The target is the protein FliT: MATLEKQLYDANRAREVLENEVFIQVWADVEQELTKAWQESPARDVEGREKIFLTLQMLRKLHKAIQSTLDSGKLAEKELQHKKTLADRARGIWPQ

The starting antibody Fv, numbered sequentially along each chain: VH: EVQLVESGGGLVQPGGSLRLSCAASGFKFENIVMNWVRQAPGKGLEWVGFIRTTLLGGTTEYSTSVKGRFTISRDNSKNTLYLQMNSLRAEDTAVYYCARRQSNGSFDFWGQGTLVTVSS VL: DIQMTQSPSSLSASVGDRVTITCRASSSLGPPHWYQQKPGKAPKLLIYDTSNLQSGVPSRFSGSGSGTDYTLTISSLQPEDFATYYCQQHYVDSWTFGQGTKLEIK

The two are predicted to dock like this:
């Protein structure tokens, strides 16, 4: 199990990728290009259309993998905040 | 060139509501995480919250000091960021800045700010 | 929550002096950023990721540090450098500034 601090560090690296302007634009361009190719393909070209669909699925799976690292860090941050709250309550029971 | 212009500040009574706007230009607004940061008179900077890009679900996060009372929204067709402030308190008195966030987590461009005064 | 402590809270210095401002984080989560704010104006990004100068920032500004301890250095203070300086760090869903360091002319 990775430490909460390591999960936060890794999540911030994933967030930097997902928020990068070049990454965002390139992703949108590639997804649009593949979607357009599928839309313009002949309906009878079943093999070609399936290859485009599978390529889109793989692209989206890559995105979800990066997102999963980010989501782990969001959970780790909430856990750290919860631990801080429990520590503060323990001190509040004891005179400060 | 990048411009951020806040508006909607003013005097409001405790318990009242106010909506701030931030007009953005000079960049692809929909691709940028947008933030509100405030500064009470004579005090330091305090992060208020942000709203994510559409790629990240358009979700929001808030500082504990405003969570539940403030709502951030955006209208990408108008390149405008909003801050709805409800149940205002005296400690919410501040200059409110909108700021855009770079992927490294820095705020590389700020508006001029708009003053909100919560007083009876 | 990340807590950032700046030292000193204020200082007086003369033009030409070397000035160092420190920032201490409660945990080691990633490189902080530095901002300059002049009275009546919005903050301006000076340094990102500990040591990288933002475009248009003079080379007399530098940043360093690692772990939880970071510094901003002005190698030869100029009249336009009298301002308040903030460090900034973040978790995934929360952002924090230091309390600020006011740099005044002696």
């Amino acid at each position: 199990m990775a430490t909460l601090e390591k999960q936060l560090y890794d999540a911030n690296r994933a967030r930097e990728v997902l928020e990068n302007e070049v990454f965002i634009q390139v992703w949108a361009d590639v997804e649009q290009e593949l979607t357009k190719a599928w839309q313009e393909s002949p309906a009878r070209d079943v093999e070609g259309r399936e290859k485009i669909f599978l390529t889109l699925q793989m692209l989206r799976k890559l995105h979800k993998a990066i997102q999963s690292t980010l989501d782990s860090g969001k959970l780790a941050e909430k856990e750290l905040q919860h631990k801080k709250t429990l520590a503060d309550r323990a001190r509040g029971i004891w005179p400060q | 060139e990048v411009q951020l212009v806040e508006s909607g500040g003013g005097l409001v009574q405790p318990g009242g509501s106010l909506r701030l706007s931030c007009a953005a230009s000079g960049f692809k607004f929909e691709n940028i995480v947008m933030n509100w940061v405030r500064q009470a008179p004579g005090k330091g900077l305090e992060w208020v919250g942000f709203i994510r890009t559409t790629l990240l679900g358009g979700t929001t996060e808030y500082s504990t000091s405003v969570k539940g009372r403030f709502t951030i929204s955006r209208d990408n067709s108008k390149n405008t960021l909003y801050l709805q402030m409800n149940s205002l308190r005296a400690e919410d008195t501040a200059v409110y800045y909108c700021a855009r966030r770079q992927s490294n987590g820095s705020f590389d461009f700020w508006g001029q700010g708009t003053l909100v005064t919560v007083s009876s | 929550d990340i807590q950032m402590t700046q030292s000193p809270s204020s200082l007086s210095a003369s033009v030409g002096d070397r000035v160092t401002i420190t920032c201490r984080a409660s945990s080691s989560l990633g490189p902080p950023h530095w901002y300059q704010q002049k009275p009546g104006k919005a903050p301006k990004l000076l340094i990102y990721d500990t040591s990288n100068l933002q475009s248009g920032v003079p080379s007399r500004f530098s940043g360093s540090g690692s772990g939880t301890d970071y510094t901003l250095t002005i190698s030869s203070l100029q009249p336009e450098d009298f301002a308040t300086y903030y460090c900034q760090q973040h978790y995934v869903d929360s952002w924090t500034f230091g309390q600020g360091t006011k740099l005044e002319i002696k």

Every structure described here, and every gain, loss or tie, is a computational estimate rather than a measurement.

## Light-chain 29 and 94

Q: What happens with light-chain L29Y/S94Y?

A: The modelled interface is essentially unchanged. In CDR-L1, Tyr29 rests against FliT's Leu8 as leucine did. In CDR-L3, Tyr94 only grazes target Glu77, giving up serine's hydrogen bond. The starting sequence remains the working design.

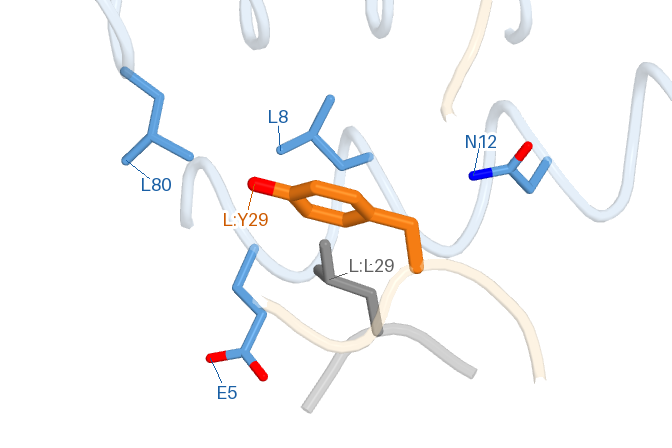
Light-chain L29Y beside FliT's Leu8 and Asn12, with the old side chain gray, the new one orange and target residues blue. In every panel, a dashed line is a polar contact in that particular model; only those that persist from model to model count as bonds in the text.

## Heavy-chain 56

Q: How does heavy-chain L56P fare in CDR-H2?

A: It ties and is set aside. Leucine lay against target Leu18 and Glu19, while proline only brushes Leu18 and Gln67. Heavy-chain Arg52 gains a salt bridge to Glu19 and heavy-chain Thr53 meets target Ile24, which may compensate.

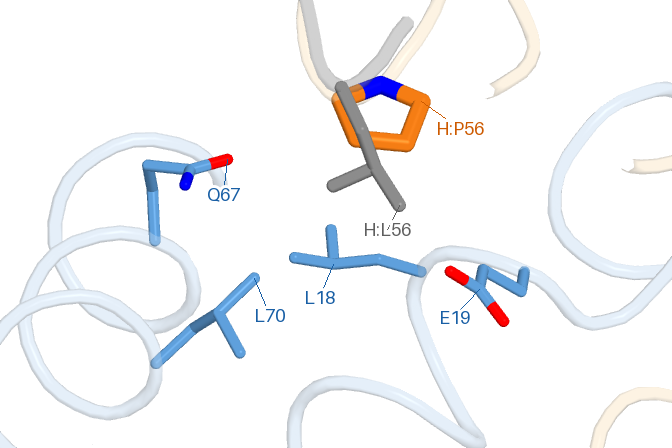
Heavy-chain L56P near FliT's Leu18, Glu19 and Gln67.

## Light-chain 29 and 92

Q: What does light-chain L29N/V92Y do?

A: The modelled interface deteriorates. Polar Asn29 loses hold of target Leu8. Tyr92 adds target Leu70 to valine's contacts with Gly73 and Lys74, but hydrogen bonds from light-chain positions 92, 93 and 94 to target Glu77 disappear. Either loss could be responsible.

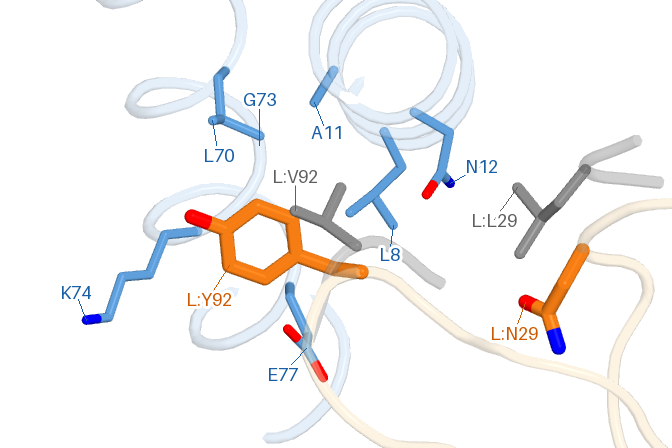
Light-chain L29N/V92Y with FliT's Leu8, Leu70, Gly73, Lys74 and Glu77.

## Heavy-chain 101

Q: How does heavy-chain R101K compare in CDR-H3?

A: It is inferior by the score. Like arginine, lysine forms a salt bridge with target Glu19 and sits near positively charged Arg15. However, heavy-chain Ser103 loses its backbone hydrogen bond to Arg15, suggesting that arginine's shape helps position the loop.

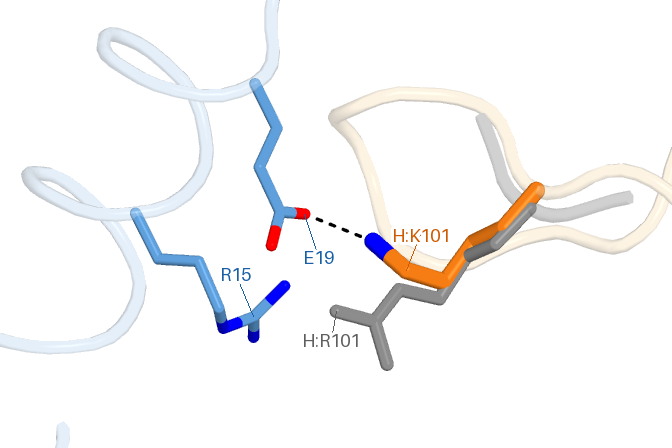
Heavy-chain R101K with FliT's Arg15 and Glu19.

## Heavy-chain 32 and light-chain 94

Q: What comes of heavy-chain I32E with light-chain S94H?

A: This candidate is inferior. His94 preserves the hydrogen bond to target Glu77. In CDR-H1, though, Glu32 puts a negative charge beside target Glu21, where isoleucine nestled, and heavy-chain Lys28 and Asn31 let go of target Gln25 and Ile24. Repulsion plausibly outweighs new bonds elsewhere.

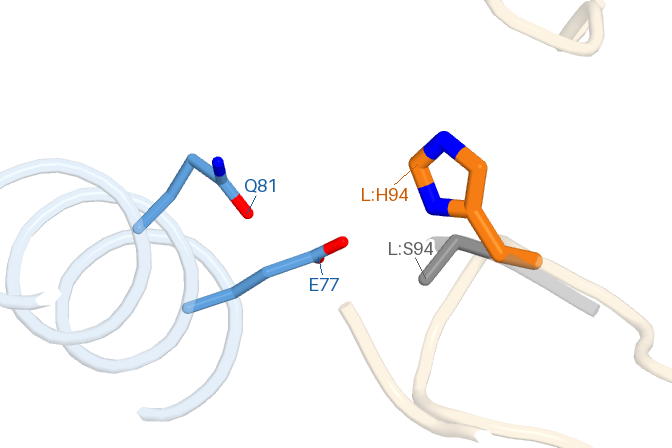
Light-chain S94H with FliT's Glu77 and Gln81.

## Heavy-chain 32 and light-chain 30

Q: What about heavy-chain I32F with light-chain G30T?

A: The modelled interface improves, and both mutations enter the working design. Phe32 keeps the contact with target Glu21, offering a broad, uncharged face. Thr30 skims target Asn12, where glycine had no lasting contact, and heavy-chain Lys28 now also leans on target Gln25. Neither mutation can be credited alone.

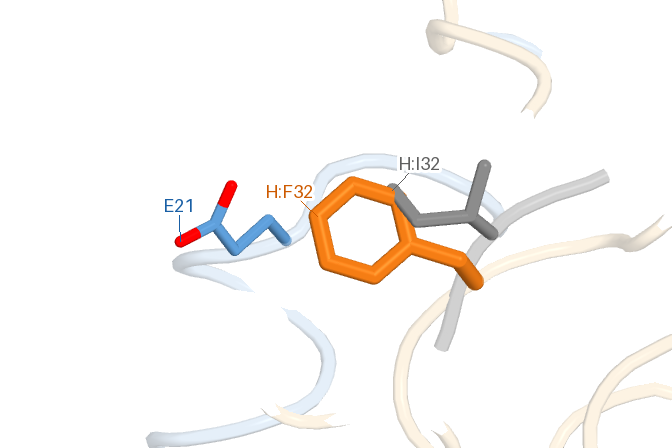
Heavy-chain I32F beside FliT's Glu21.

## Light-chain 91

Q: What is the effect of light-chain Y91M?

A: The score holds level, so tyrosine stays. Flexible methionine keeps the contact with target Glu77 and also reaches Leu8, so this CDR-L3 position apparently needs no aromatic ring.

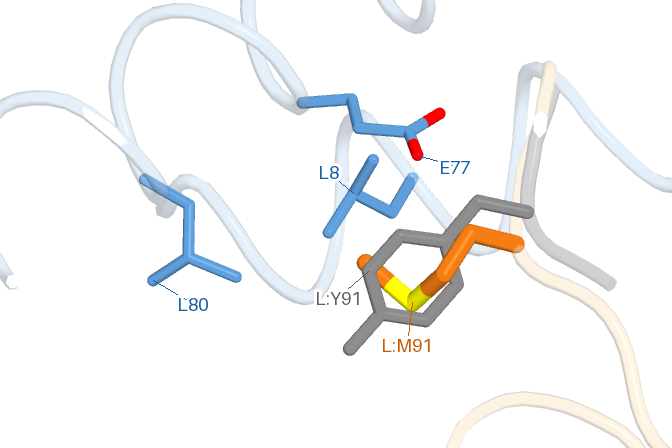
Light-chain Y91M among FliT's Leu8, Glu77 and Leu80.

## Heavy-chain 102

Q: How does heavy-chain Q102E turn out?

A: It makes no real difference and is dropped. Glutamine scarcely reached target Glu19, and glutamate makes no stable contact, so the added charge probably has little to act on.

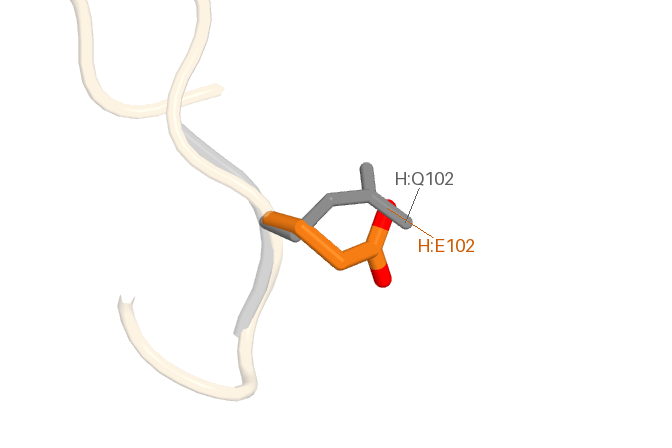
Heavy-chain Q102E, with no target residue close enough to draw.

## Heavy-chain 103 and light-chain 29

Q: What follows from heavy-chain S103H with light-chain L29I?

A: Another tie leaves the working design as it is. His103 reproduces serine's backbone hydrogen bond to target Arg15 and its contacts with Glu16, Glu19 and Asn20. Ile29 loses target Glu5 but retains the hydrophobic contact with Leu8.

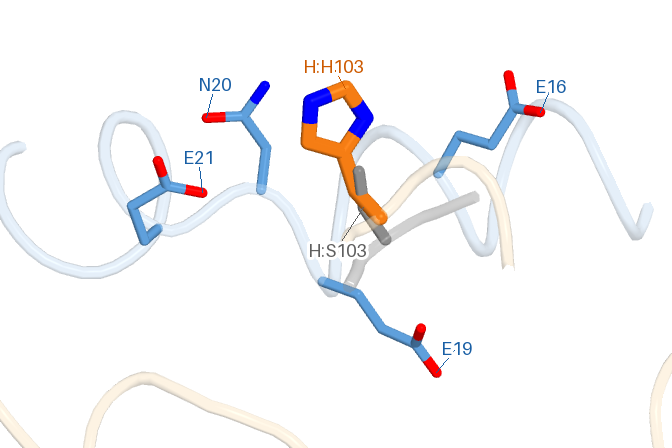
Heavy-chain S103H with FliT's Glu16, Glu19 and Asn20.

## Light-chain 93

Q: What does light-chain D93T do?

A: It is superior by the score and is carried forward. Threonine keeps aspartate's contact with target Lys74 and backbone hydrogen bond to Glu77, then adds another hydrogen bond to Glu77. A neutral hydroxyl likely suits that acidic neighbour better than a second negative charge does.

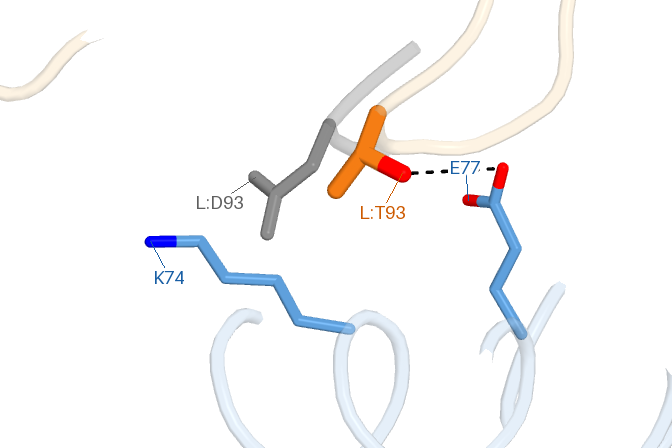
Light-chain D93T with FliT's Lys74 and Glu77.

## Heavy-chain 28 and 59

Q: How does heavy-chain K28F/T59D perform?

A: The modelled interface deteriorates. Asp59 forms a salt bridge with target Lys74, where threonine had no regular partner, and heavy-chain Arg52 pairs with target Glu19. But Phe28 loses lysine's hydrogen bond and packing with target Gln25, which may cost more than the new charge pairs supply.

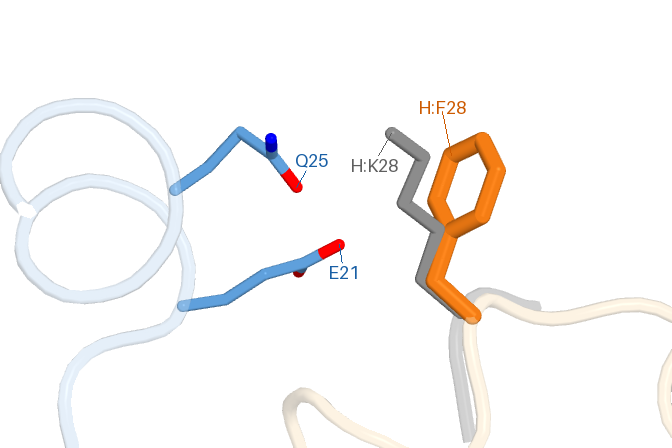
Heavy-chain K28F near FliT's Glu21 and Gln25.

## Heavy-chain 55 and 103

Q: Where does heavy-chain L55V/S103D land?

A: It falls below the working design. Leu55 touched target Phe23, Ile24, Trp27 and His63, with a backbone hydrogen bond to His63. The shorter valine only rests against His63. Asp103 gains a hydrogen bond to target Asn20 but brings negative charge near Glu16 and Glu19. Both mutations could contribute.

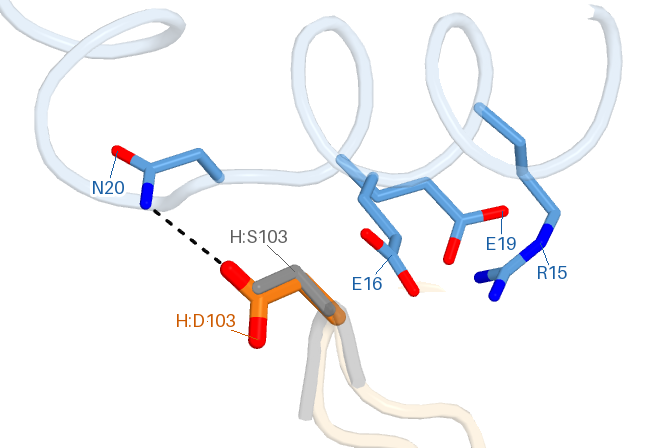
Heavy-chain S103D with FliT's Arg15, Glu16, Glu19 and Asn20.

## Heavy-chain 55 and 56

Q: What happens with heavy-chain L55F/L56V?

A: The modelled interface improves, and this becomes the working design. Phe55 keeps all of leucine's contacts and adds target Leu18, while Val56 holds Leu18 and releases Glu19. The ring probably covers this hydrophobic patch more fully, though the smaller neighbour may also help.

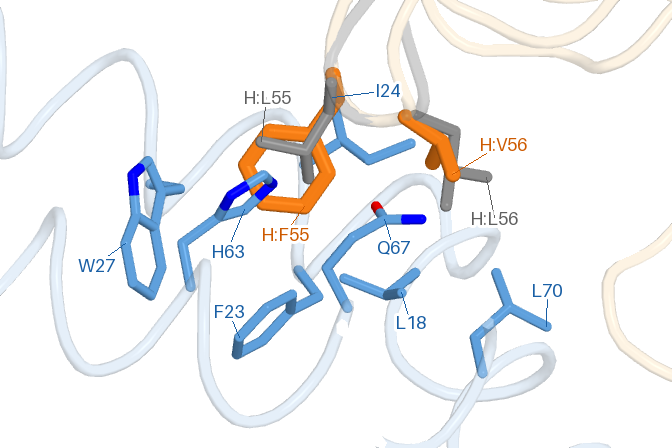
Heavy-chain L55F/L56V with FliT's Leu18, Phe23, Ile24, Trp27 and His63.

## Heavy-chain 53

Q: What is the result of heavy-chain T53F?

A: The candidate is inferior by the score. Threonine only grazed target Ile24, whereas phenylalanine presses against Ile24 and Glu19. Yet heavy-chain Asn31 loses a hydrogen bond to target Gln25, and light-chain Thr30 leaves target Asn12. The extra bulk may shift how the antibody sits.

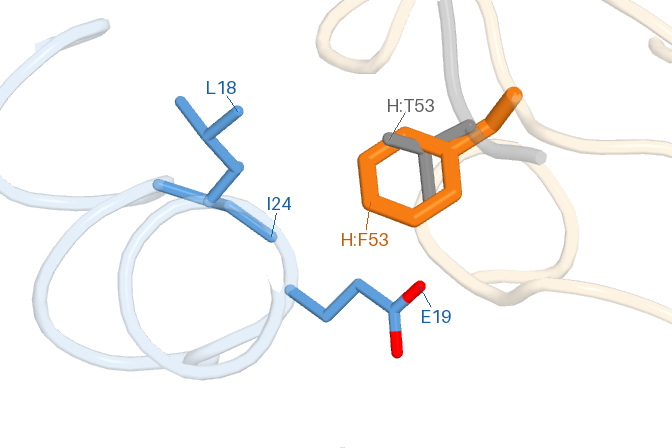
Heavy-chain T53F with FliT's Leu18, Glu19 and Ile24.

## Heavy-chain 55 and light-chain 93

Q: How does heavy-chain F55L with light-chain T93D compare?

A: With these starting residues restored, the modelled interface deteriorates. Leu55, now beside Val56, keeps only target Ile24 among phenylalanine's partners. Asp93 trades a hydrogen bond to target Glu77 for a close approach of like charges. Both changes plausibly hurt.

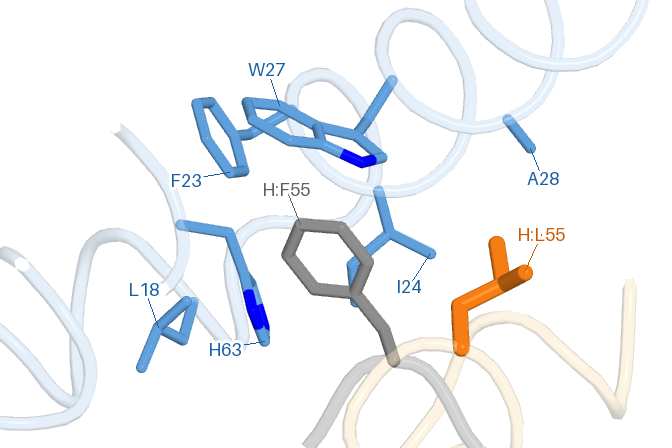
Heavy-chain F55L with FliT's Leu18, Phe23, Ile24, Trp27 and His63.

## Heavy-chain 31 and 102

Q: What does heavy-chain N31L/Q102N change?

A: The score is about the same, and neither mutation is kept. Leu31 still touches target Ile24 and exchanges asparagine's hydrogen bond to Gln25 for contact with Glu21, perhaps an even trade. Asn102 loses glutamine's faint contact with target Glu19.

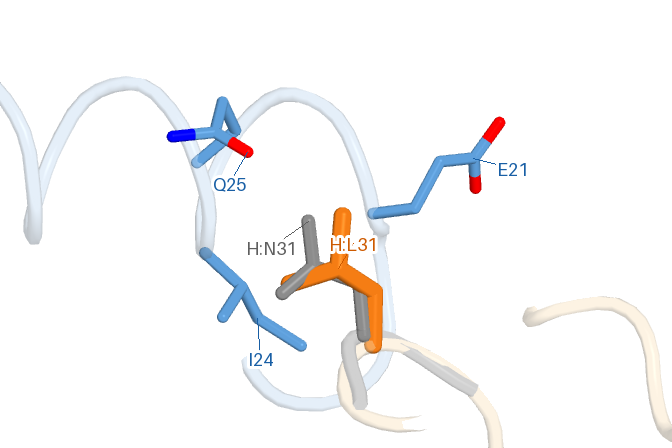
Heavy-chain N31L with FliT's Glu21, Ile24 and Gln25.

## A different pair at heavy-chain 55 and 56

Q: How does heavy-chain F55W/V56D fare?

A: It draws level with the working design, which stands. Trp55 has the same target partners as phenylalanine, suggesting that either aromatic fits. Asp56 keeps valine's contact with target Leu18 and adds a hydrogen bond to Gln67, while light-chain Thr30 loses target Asn12.

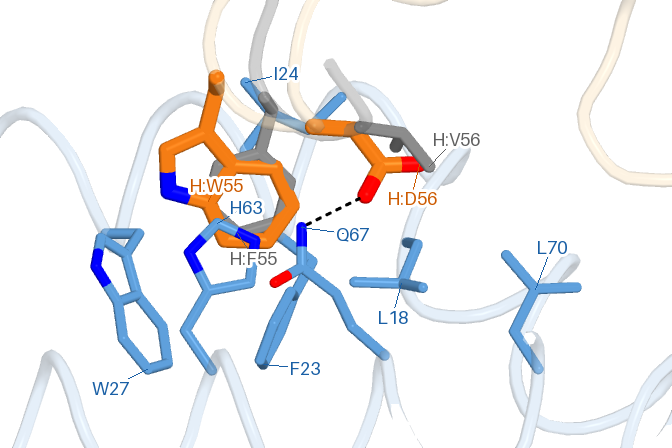
Heavy-chain F55W/V56D with FliT's Leu18, Phe23, Ile24, Trp27, His63 and Gln67.

## The overall result

The best design combines heavy-chain I32F/L55F/L56V with light-chain G30T/D93T. It is far superior to the start by the score, and its interface is predicted with confidence.

Its sequence is: VH: EVQLVESGGGLVQPGGSLRLSCAASGFKFENFVMNWVRQAPGKGLEWVGFIRTTFVGGTTEYSTSVKGRFTISRDNSKNTLYLQMNSLRAEDTAVYYCARRQSNGSFDFWGQGTLVTVSS VL: DIQMTQSPSSLSASVGDRVTITCRASSSLTPPHWYQQKPGKAPKLLIYDTSNLQSGVPSRFSGSGSGTDYTLTISSLQPEDFATYYCQQHYVTSWTFGQGTKLEIK

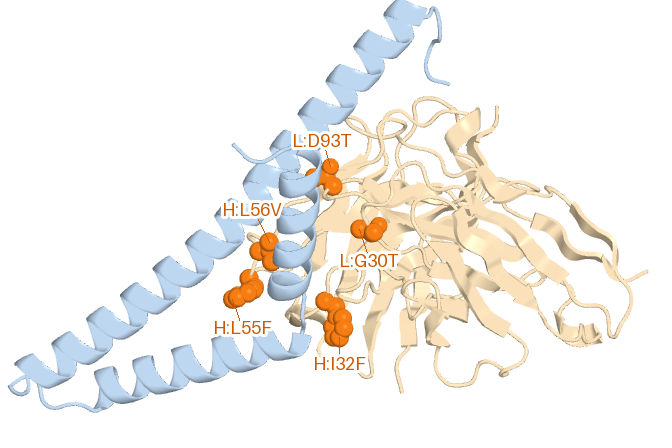
The final complex, with FliT pale blue, the antibody pale orange and side chains that differ from the start as orange spheres.

## What FliT wants from a binder

The predictions favor an aromatic residue at heavy-chain 55, covering FliT's Leu18, Phe23, Ile24, Trp27 and His63, with considerable freedom at neighbouring position 56. At light-chain 93 they favor neutral threonine, within a stretch from 92 to 94 that hydrogen-bonds to target Glu77.

Heavy-chain Arg101 is preferred over lysine opposite target Glu19, with heavy-chain 103 bonding through its backbone to target Arg15. The best model also places heavy-chain Phe32 against target Glu21, heavy-chain Lys28 at target Gln25, light-chain Thr30 at target Asn12 and a hydrophobic light-chain 29 against target Leu8, though none of these was tested alone.

The models argue against acidic side chains facing FliT's glutamates, a small residue at heavy-chain 55, and extra bulk at heavy-chain 53 or possibly light-chain 92. New contacts tend to bring no predicted benefit when they come at the expense of existing hydrogen bonds.